The target is a bacterial transcriptional regulator of the GntR family: MDRKMTQAQTRNSTAPIDFSRSAAARYVQLASLFRRRVESGQWPVGSQIPTVDELAEECQVARATVRQALDLLQAEQLIERYRAKGTFVTGKPQEQFWCEVASNWDGQLIAPDGVSIEILSARDRRMPSSADLSLGKLAQSYQYWHRRHWRNGRPYYLGEVFIDEKVCRRIPAKAFETKTSMRILRDLPGLEIVEAHQTLTLGSADPELADLLQLPLNAPVAHVHRSAVDRNGTIVFIGDGIYRGDVVRLDIRLK

The starting design is an 84-residue minibinder: SEEERIEEEVFKVLNDAAEKLRQFLKNNPDAPPSVLDELRSVMQEIFRANDEIVDNLDKPDVPALVREFMRLVRELDRLLKKYA

Structure prediction before any mutation:
């Protein structure tokens, strides 16, 4: 839908970007805007983007600020400058390499090549404060893991997992080095899951989370809480995961 | 051991408290949100107190930690009876 600025403003006026809504430097905020244009297809792959002068006029900022923003996009391999020809879009934000959040119990989390799992800590007996007691009853105690998943040398996921101690005795310890918890439980013979629940909430990285996931402070993250209940009404699995927001995707079939 | 016994007893009490709350939620689907928030808040304090006991089983302050845990469990019991 085409939305035109009102003509009540001056003839050279455009709606200025309000840089005061963030503590981030102006060029960082502008890079975010330009990245959005590449991501949305407003600047299609292979196309030439406006010149530094044109962008500086459009955004009502100094040319130096625009150059700094474009330097960030070039470092991210989203654009490339060609001498005497201009600046061209050469890549997209990594949409094709999304880490998909499962939309149902029988779905699969894709574990593409180059994924590795790091066990940060484990505990034999722990009780999960995140349990949704409206969903089922607690087990006597749980085995606990805190894991970080890596892809292409970058961490993308942190997870806390609680599994009913009785169920966990049937799982080889090595499975947690290579497989997601949902995949392990789905494939476990004799375990009948009759209810599973998942919520996703958007948030931003605090300093500790930014360090663990190698994100800028306040970068978007997705908090995913998962639970599964067996045929006896016992919550046998609770997963509390945090994904980098820049690689997470949820794809739900509505019909 | 005494530490294992304490841990097992605390887990039993926590499980009993959680089950009481679960039954309240099941039996009172129309409870006001303020009541549910208060009950869930106390239950969260019980979980936190449990974690403190388990993480400090070998330390001399365990009796004080258990007393605080039991105080919170009694508070949950009181609220559940009040709102029943």
């Amino acid at each position: 839908m085409d939305r035109k600025m009102t003509q009540a403003q001056t003839r050279n006026s455009t709606a200025p970007i309000d840089f005061s809504r963030s503590a981030a430097a102006r060029y960082v905020q502008l890079a975010s805007l330009f990245r959005r244009r590449v991501e949305s297809g407003q600047w299609p792959v292979g196309s030439q983007i406006p010149t530094v002068d044109e962008l500086a006029e459009e955004c009502q900022v100094a040319r130096a600020t625009v150059r700094q923003a474009l330097d960030l996009l070039q470092a991210e391999q989203l654009i490339e400058r060609y001498r005497a020809k201009g600046t061209f879009v050469t890549g997209k934000p990594q949409e094709q390499f999304w880490c998909e959040v499962a939309s149902n119990w029988d779905g699969q989390l894709i574990a593409p090549d180059g994924v590795s799992i790091e066990i940060l800590s484990a505990r034999d007996r722990r009780m999960p404060s995140s349990a949704d007691l409206s969903l089922g009853k607690l087990a006597q105690s749980y085995q606990y893991w805190h894991r970080r998943h890596w892809r292409n040398g970058r961490p993308y996921y942190l997870g806390e997992v609680f599994i009913d101690e009785k169920v966990c005795r049937r799982i080889p310890a090595k499975a947690f080095e290579t497989k997601t918890s949902m995949r392990i439980l789905r494939d476990l013979p004799g375990l009948e899951i009759v209810e599973a629940h998942q919520t996703l909430t958007l948030g931003s990285a605090d300093p500790e989370l930014a360090d663990l996931l190698q994100l800028p402070l306040n970068a978007p993250v997705a908090h995913v809480h998962r639970s599964a209940v067996d045929r006896n009404g016992t919550i046998v699995f609770i997963g509390d995961g945090i994904y980098r927001g820049d690689v997470v995707r949820l794809d739900i079939r509505l019909k | 051991s005494e530490e294992e016994r304490i841990e097992e007893e605390v887990f039993k009490v926590l499980n009993d408290a959680a089950e009481k709350l679960r039954q309240f939620l099941k039996n009172n689907p129309d409870a006001p949100p303020s009541v549910l928030d208060e009950l869930r808040s106390v239950m969260q304090e019980i979980f936190r107190a449990n974690d403190e006991i388990v993480d400090n089983l070998d330390k001399p302050d365990v009796p004080a930690l258990v007393r605080e845990f039991m105080r919170l469990v009694r508070e949950l019991d009181r609220l559940l009876k009040k709102y029943a």

The site is mostly loop, running from target Arg125 to Ser141, with hydrophobic side chains at Met127, Leu133 and Leu138. The binder meets it with helix 1, from Glu7 to Arg22, and helix 2, through Gln44, Phe47 and Asp55. Residues numbered above 84 are the target's, and all others are the binder's. Every structure and binding effect here is computed, not measured. Each trial is compared with the parent, the best design up to that point.

The first trial combines A18M and M43I. Ala18 packs against target Leu133 and Leu138, while Met43 only grazes Leu133. The result is a large predicted loss. No reliable binding pose emerges, so contacts cannot explain it, though methionine may be too long for the space that alanine occupies.

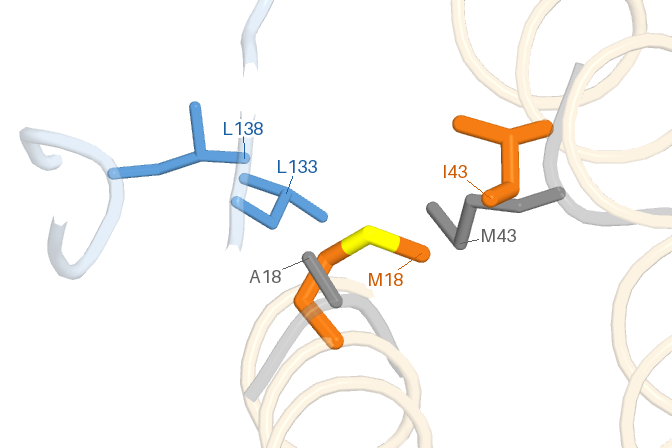
A18M and M43I beside target Leu133 and Leu138, with old side chains gray, new ones orange and target residues blue. These views use one predicted model apiece and draw its polar contacts as dashes; the text follows the consensus of the predictions, so the two can differ.

Trial 2 pairs F47H with D55S on helix 2. Phe47 lies against Met127, Pro128, Ser129 and Leu138, and Asp55 forms a salt bridge with Arg126. Computed binding goes down sharply, and the binder cannot be placed with confidence. A more polar ring on a largely hydrophobic patch could be responsible, as could the missing negative charge.

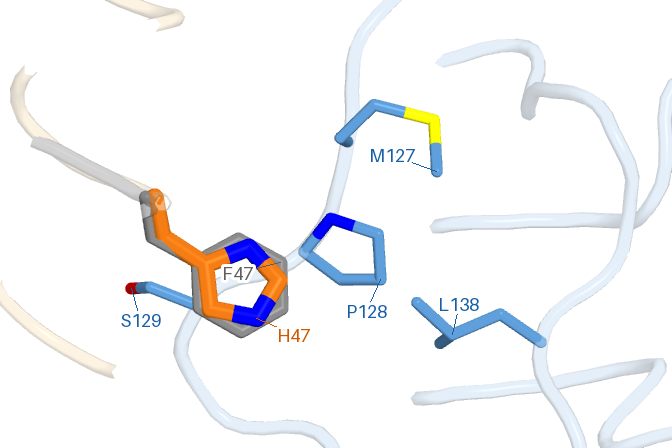
F47H, overlaid on the parent's pose, with target Met127, Pro128, Ser129 and Leu138.

In trial 3 the substitutions are D51N and V54I. Asp51 brushes Arg126 and Met127, and Val54 has no lasting contact. The variant scores above the parent and replaces it. Asn51 hydrogen-bonds to Ser129, Ile54 reaches Arg123, and Glu7 gains a salt bridge to that arginine. A neutral amide may suit the loop better than a carboxylate, but the longer isoleucine could also contribute.

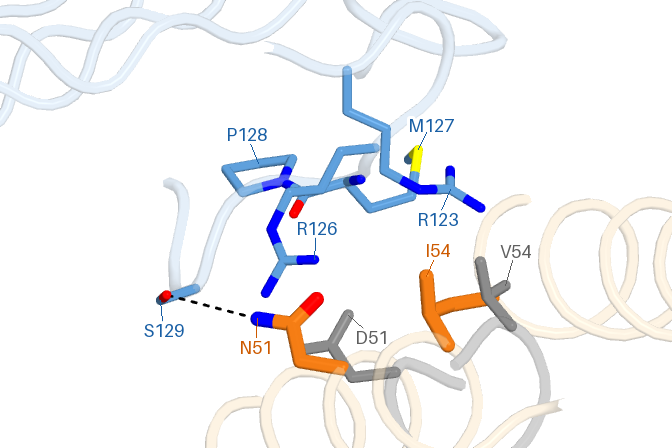
D51N and V54I with target Arg123 and Arg126 through Ser129.

Trial 4 introduces D37A and F47A. Asp37 makes no steady contact, whereas Phe47 now covers Pro128 through Ala131 and Leu138. Predicted affinity is about the same, and the parent stays. Ala47 touches only Ser129, but Leu14, Gln44 and Asn51 pick up packing on the loop, which may compensate for the ring.

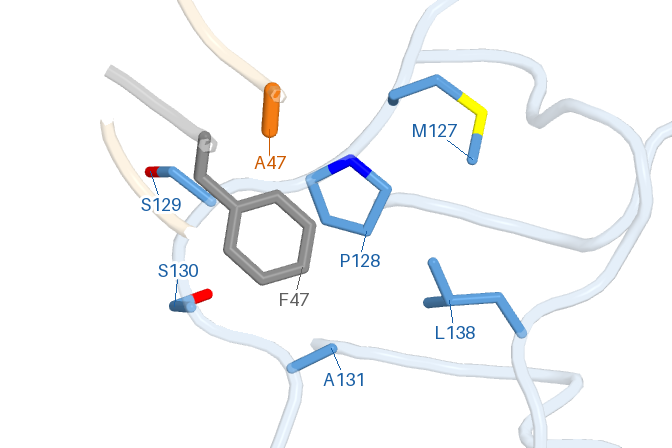
F47A beside target Met127 through Ala131 and Leu138.

E7M and F11L follow in trial 5. Glu7 forms salt bridges with Arg123 and Arg125, and Phe11 rests on Arg125, Arg126, Met127 and Ser141. Computed binding hardly moves, so neither is kept. Both new residues pack on Arg125, and Leu11 retains Met127. Glu4 takes up a salt bridge with Arg125, perhaps standing in for Glu7.

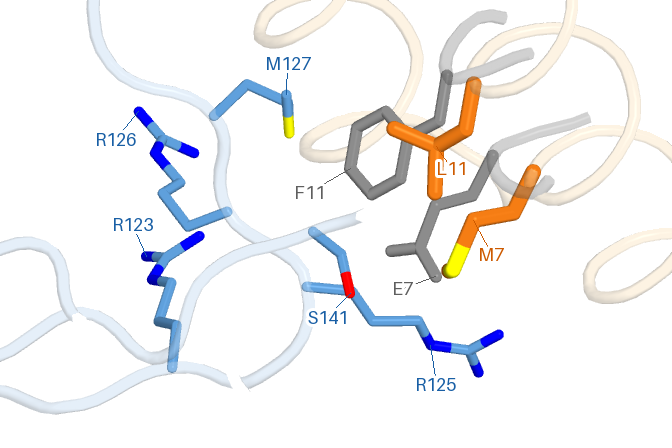
F11L and E7M with target Arg123, Arg125, Arg126, Met127 and Ser141.

Trial 6 joins L21I, at a residue packed on Leu133, to F47D, at the ring covering Pro128 through Ala131 and Leu138. This design scores far below the parent and yields no dependable pose. Since alanine is tolerated at 47, burying a charge seems a likelier cause than losing the ring, although Ile21 may share the blame.

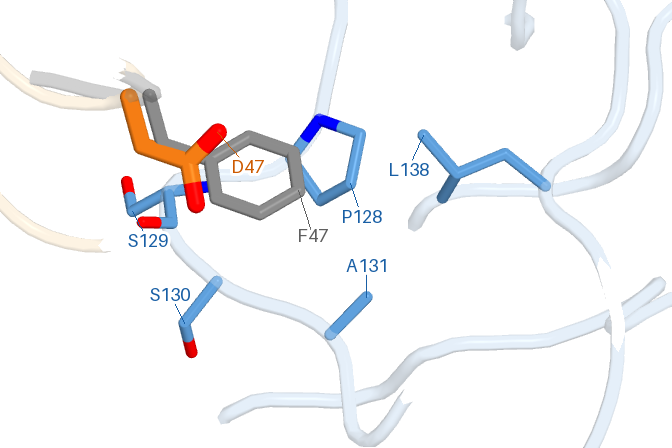
F47D, superimposed on the parent's pose, with target Pro128 through Ala131 and Leu138.

Trial 7 tests N15H together with F47A. Asn15 hydrogen-bonds to the backbone of Gln140, and Phe47 lies over the same loop patch as before. The pair brings a predicted gain, and both substitutions pass into the new parent. His15 bonds to the backbones of Ala139 and Gln140 and packs on Met127 and Gln140, while Ala47, Gln44 and Arg48 meet Ser129. F47A made little difference alongside D37A, so the gain probably comes from histidine, whose ring can both pack and hydrogen-bond.

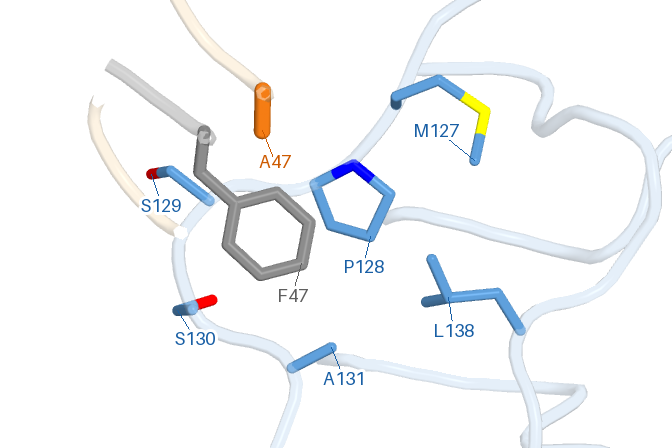
F47A shown against target Met127 through Ala131 and Leu138.

Trial 8 makes Q44E and D55L, where Gln44 packs on Ser129 and Asp55 pairs with Arg126. Predicted affinity is much lower. Glu44 still touches Ser129, but Leu55 merely grazes Arg123, and Arg48 leaves Ser129. The broken salt bridge is a plausible cause, though the added charge at 44 is not tested separately.

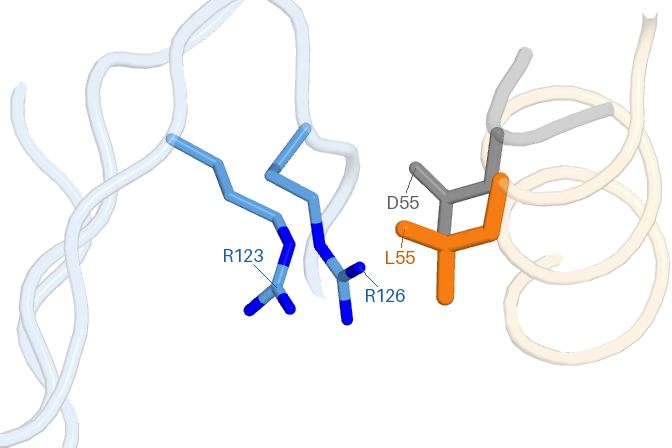
D55L near target Arg123 and Arg126.

R22A and N50Q make up trial 9. Arg22 lies along Leu133 and Lys137, and Asn50 has only a glancing contact with Met127. A large predicted loss follows. Gln50 packs on Met127, but Ala22 scarcely reaches Leu133, and His15 loses Met127 and its bond to Ala139. Alanine may be too short to support this end of the interface.

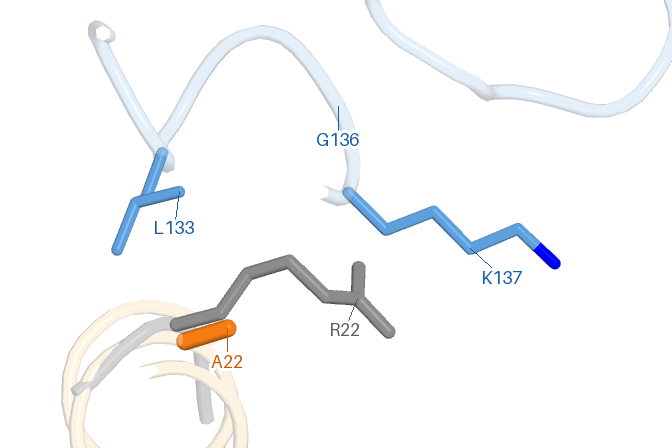
R22A with target Leu133, Gly136 and Lys137.

Trial 10 introduces E7W and A18Y, replacing the salt bridge to Arg125 and the small residue against Leu138. The variant scores well below the parent. Trp7 packs on Arg125, and Tyr18 contacts both leucines and bonds to the Pro128 backbone, yet Leu25 loses Ser134 and Arg48 loses Ser129. As with methionine, bulk at 18 may wedge the surfaces apart.

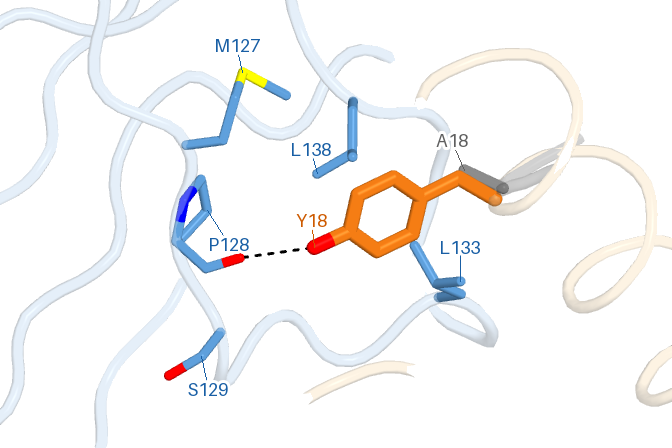
A18Y among target Met127, Pro128, Ser129, Leu133 and Leu138.

In trial 11, L21W and R22V alter neighbors that both pack on Leu133, with Arg22 also reaching Lys137. Computed binding goes down steeply. Trp21 keeps Leu133, but Val22 hardly touches it and Leu25 loses it. Tryptophan may crowd the spot, while valine is short and, being beta-branched, less suited to a helix.

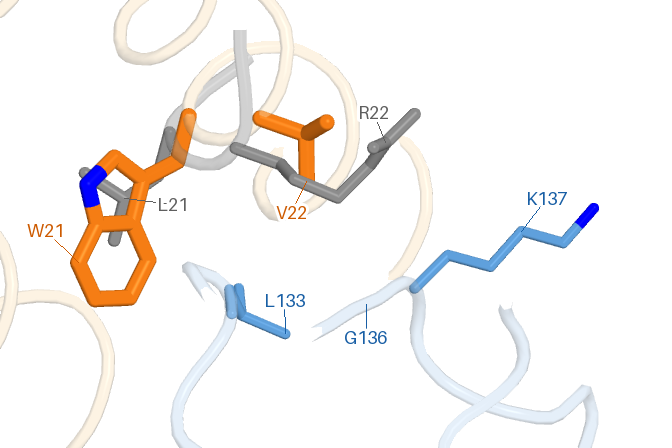
R22V and L21W beside target Leu133, Gly136 and Lys137.

Trial 12 combines H15Y and D55K. His15 holds the Ala139 and Gln140 backbones and packs on Met127, and Asp55 pairs with Arg126. The predicted loss is large. Tyr15 packs on Leu138 without those hydrogen bonds, and Lys55 finds no stable partner, as might be expected of a positive charge near arginine. Either change could account for the result.

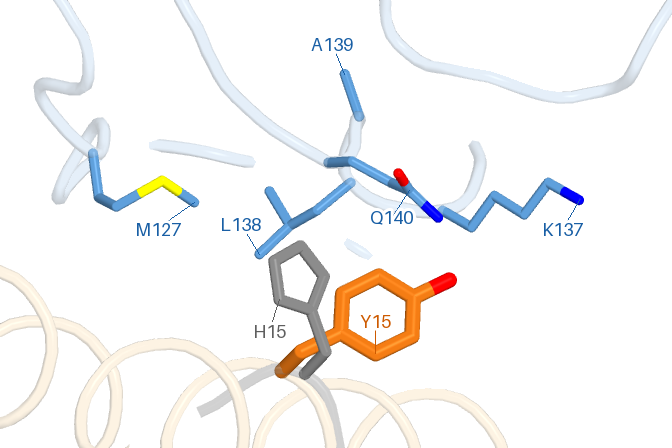
H15Y with target Met127 and Lys137 through Gln140.

Trial 13 applies L14Y and M43F, where Leu14 packs on Met127 and Met43 skims Leu133. Predicted affinity is lower. Tyr14 extends to Leu138 and Phe43 packs on Leu133, but His15 loses its bond to Ala139 and Arg48 leaves Ser129. The added bulk may disturb the existing fit.

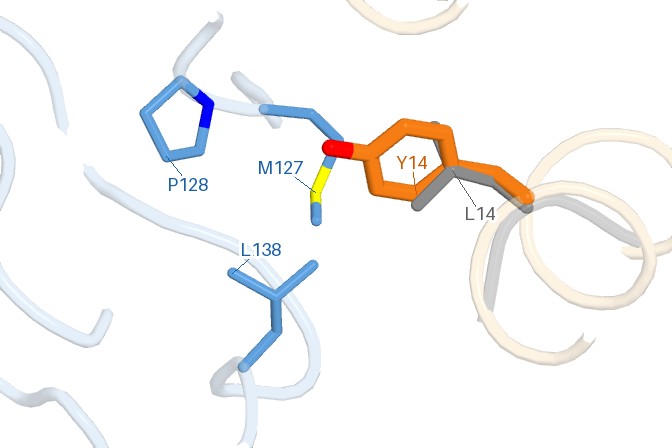
L14Y against target Met127, Pro128 and Leu138.

Trial 14 brings A47S and N51W. Ala47 sits on Ser129, while Asn51 now packs on Arg126 and Met127 and bonds to the Met127 backbone. Computed binding goes down markedly. Ser47 adds a bond to the Pro128 backbone, and Trp51 keeps the Met127 bond and reaches Phe162, although Gln44 loses Ser129. These contacts do not explain so large a drop; polarity at 47 or bulk at 51 might.

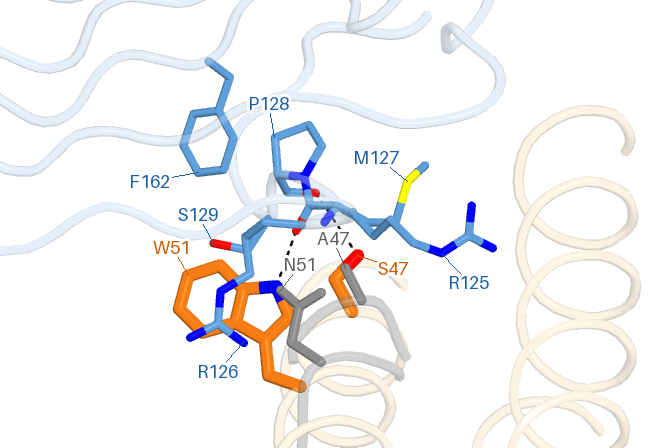
N51W and A47S with target Arg125 through Ser129 and Phe162.

In trial 15, E7S and L21A shorten the residues that contact Arg125 and Leu133, respectively. The variant scores about level with the parent, which is retained. Ser7 hydrogen-bonds to Arg125. Ala21 nearly loses Leu133, but Met43 now packs there and may make up the difference.

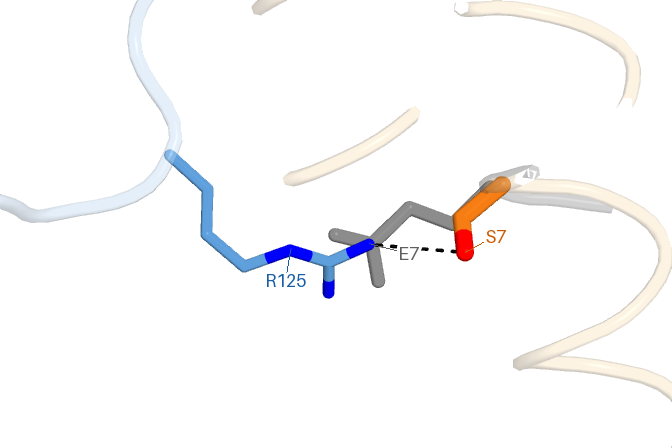
E7S beside target Arg125.

Trial 16 pairs R22Q with R48L, where Arg22 packs on Leu133 and Lys137 and Arg48 on Ser129. Predicted affinity is essentially unchanged, and neither is adopted. Leu48 keeps Ser129, while Gln22 packs on Lys137 and bonds to the Leu133 and Gly136 backbones. Reach therefore seems to matter more than charge at 22.

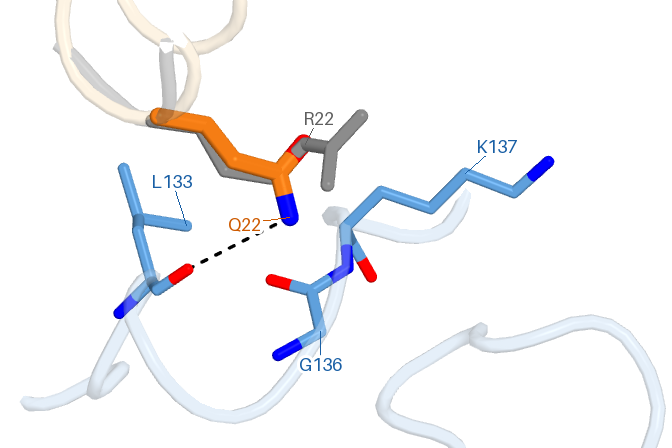
R22Q with target Leu133, Gly136 and Lys137.

The best design is that of trial 7, which carries N15H, F47A, D51N and V54I, scores above the start and has a confidently predicted interface: SEEERIEEEVFKVLHDAAEKLRQFLKNNPDAPPSVLDELRSVMQEIARANNEIIDNLDKPDVPALVREFMRLVRELDRLLKKYA

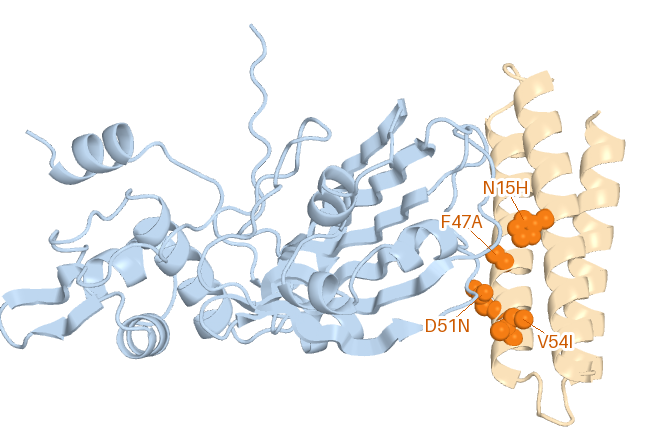
The final complex, with the target pale blue, the binder pale orange and side chains that differ from the start as orange spheres.

Because the substitutions come in pairs, what this target wants from a binder is partly inferred. The predictions favor compact side chains that hydrogen-bond to its loop backbone: His15 at Ala139 and Gln140, and Asn51 at Met127. They also favor an acid at 55 opposite Arg126, since every variant lacking it shows a large predicted loss. Hydrophobic packing comes from Phe11 and Leu14 on Met127, Ala18 on Leu138, and Leu21 and Leu25 on Leu133. Position 22 appears to need a long side chain, such as arginine or glutamine, and position 47 a nonpolar one, either alanine or phenylalanine. Positions 7 and 48 are more permissive, and smaller residues are tolerated at 11 and 21. The predictions argue against polar or charged residues at 47, short ones at 22, and added bulk at 14, 15, 18, 21 or 51, even where a larger residue makes new contacts.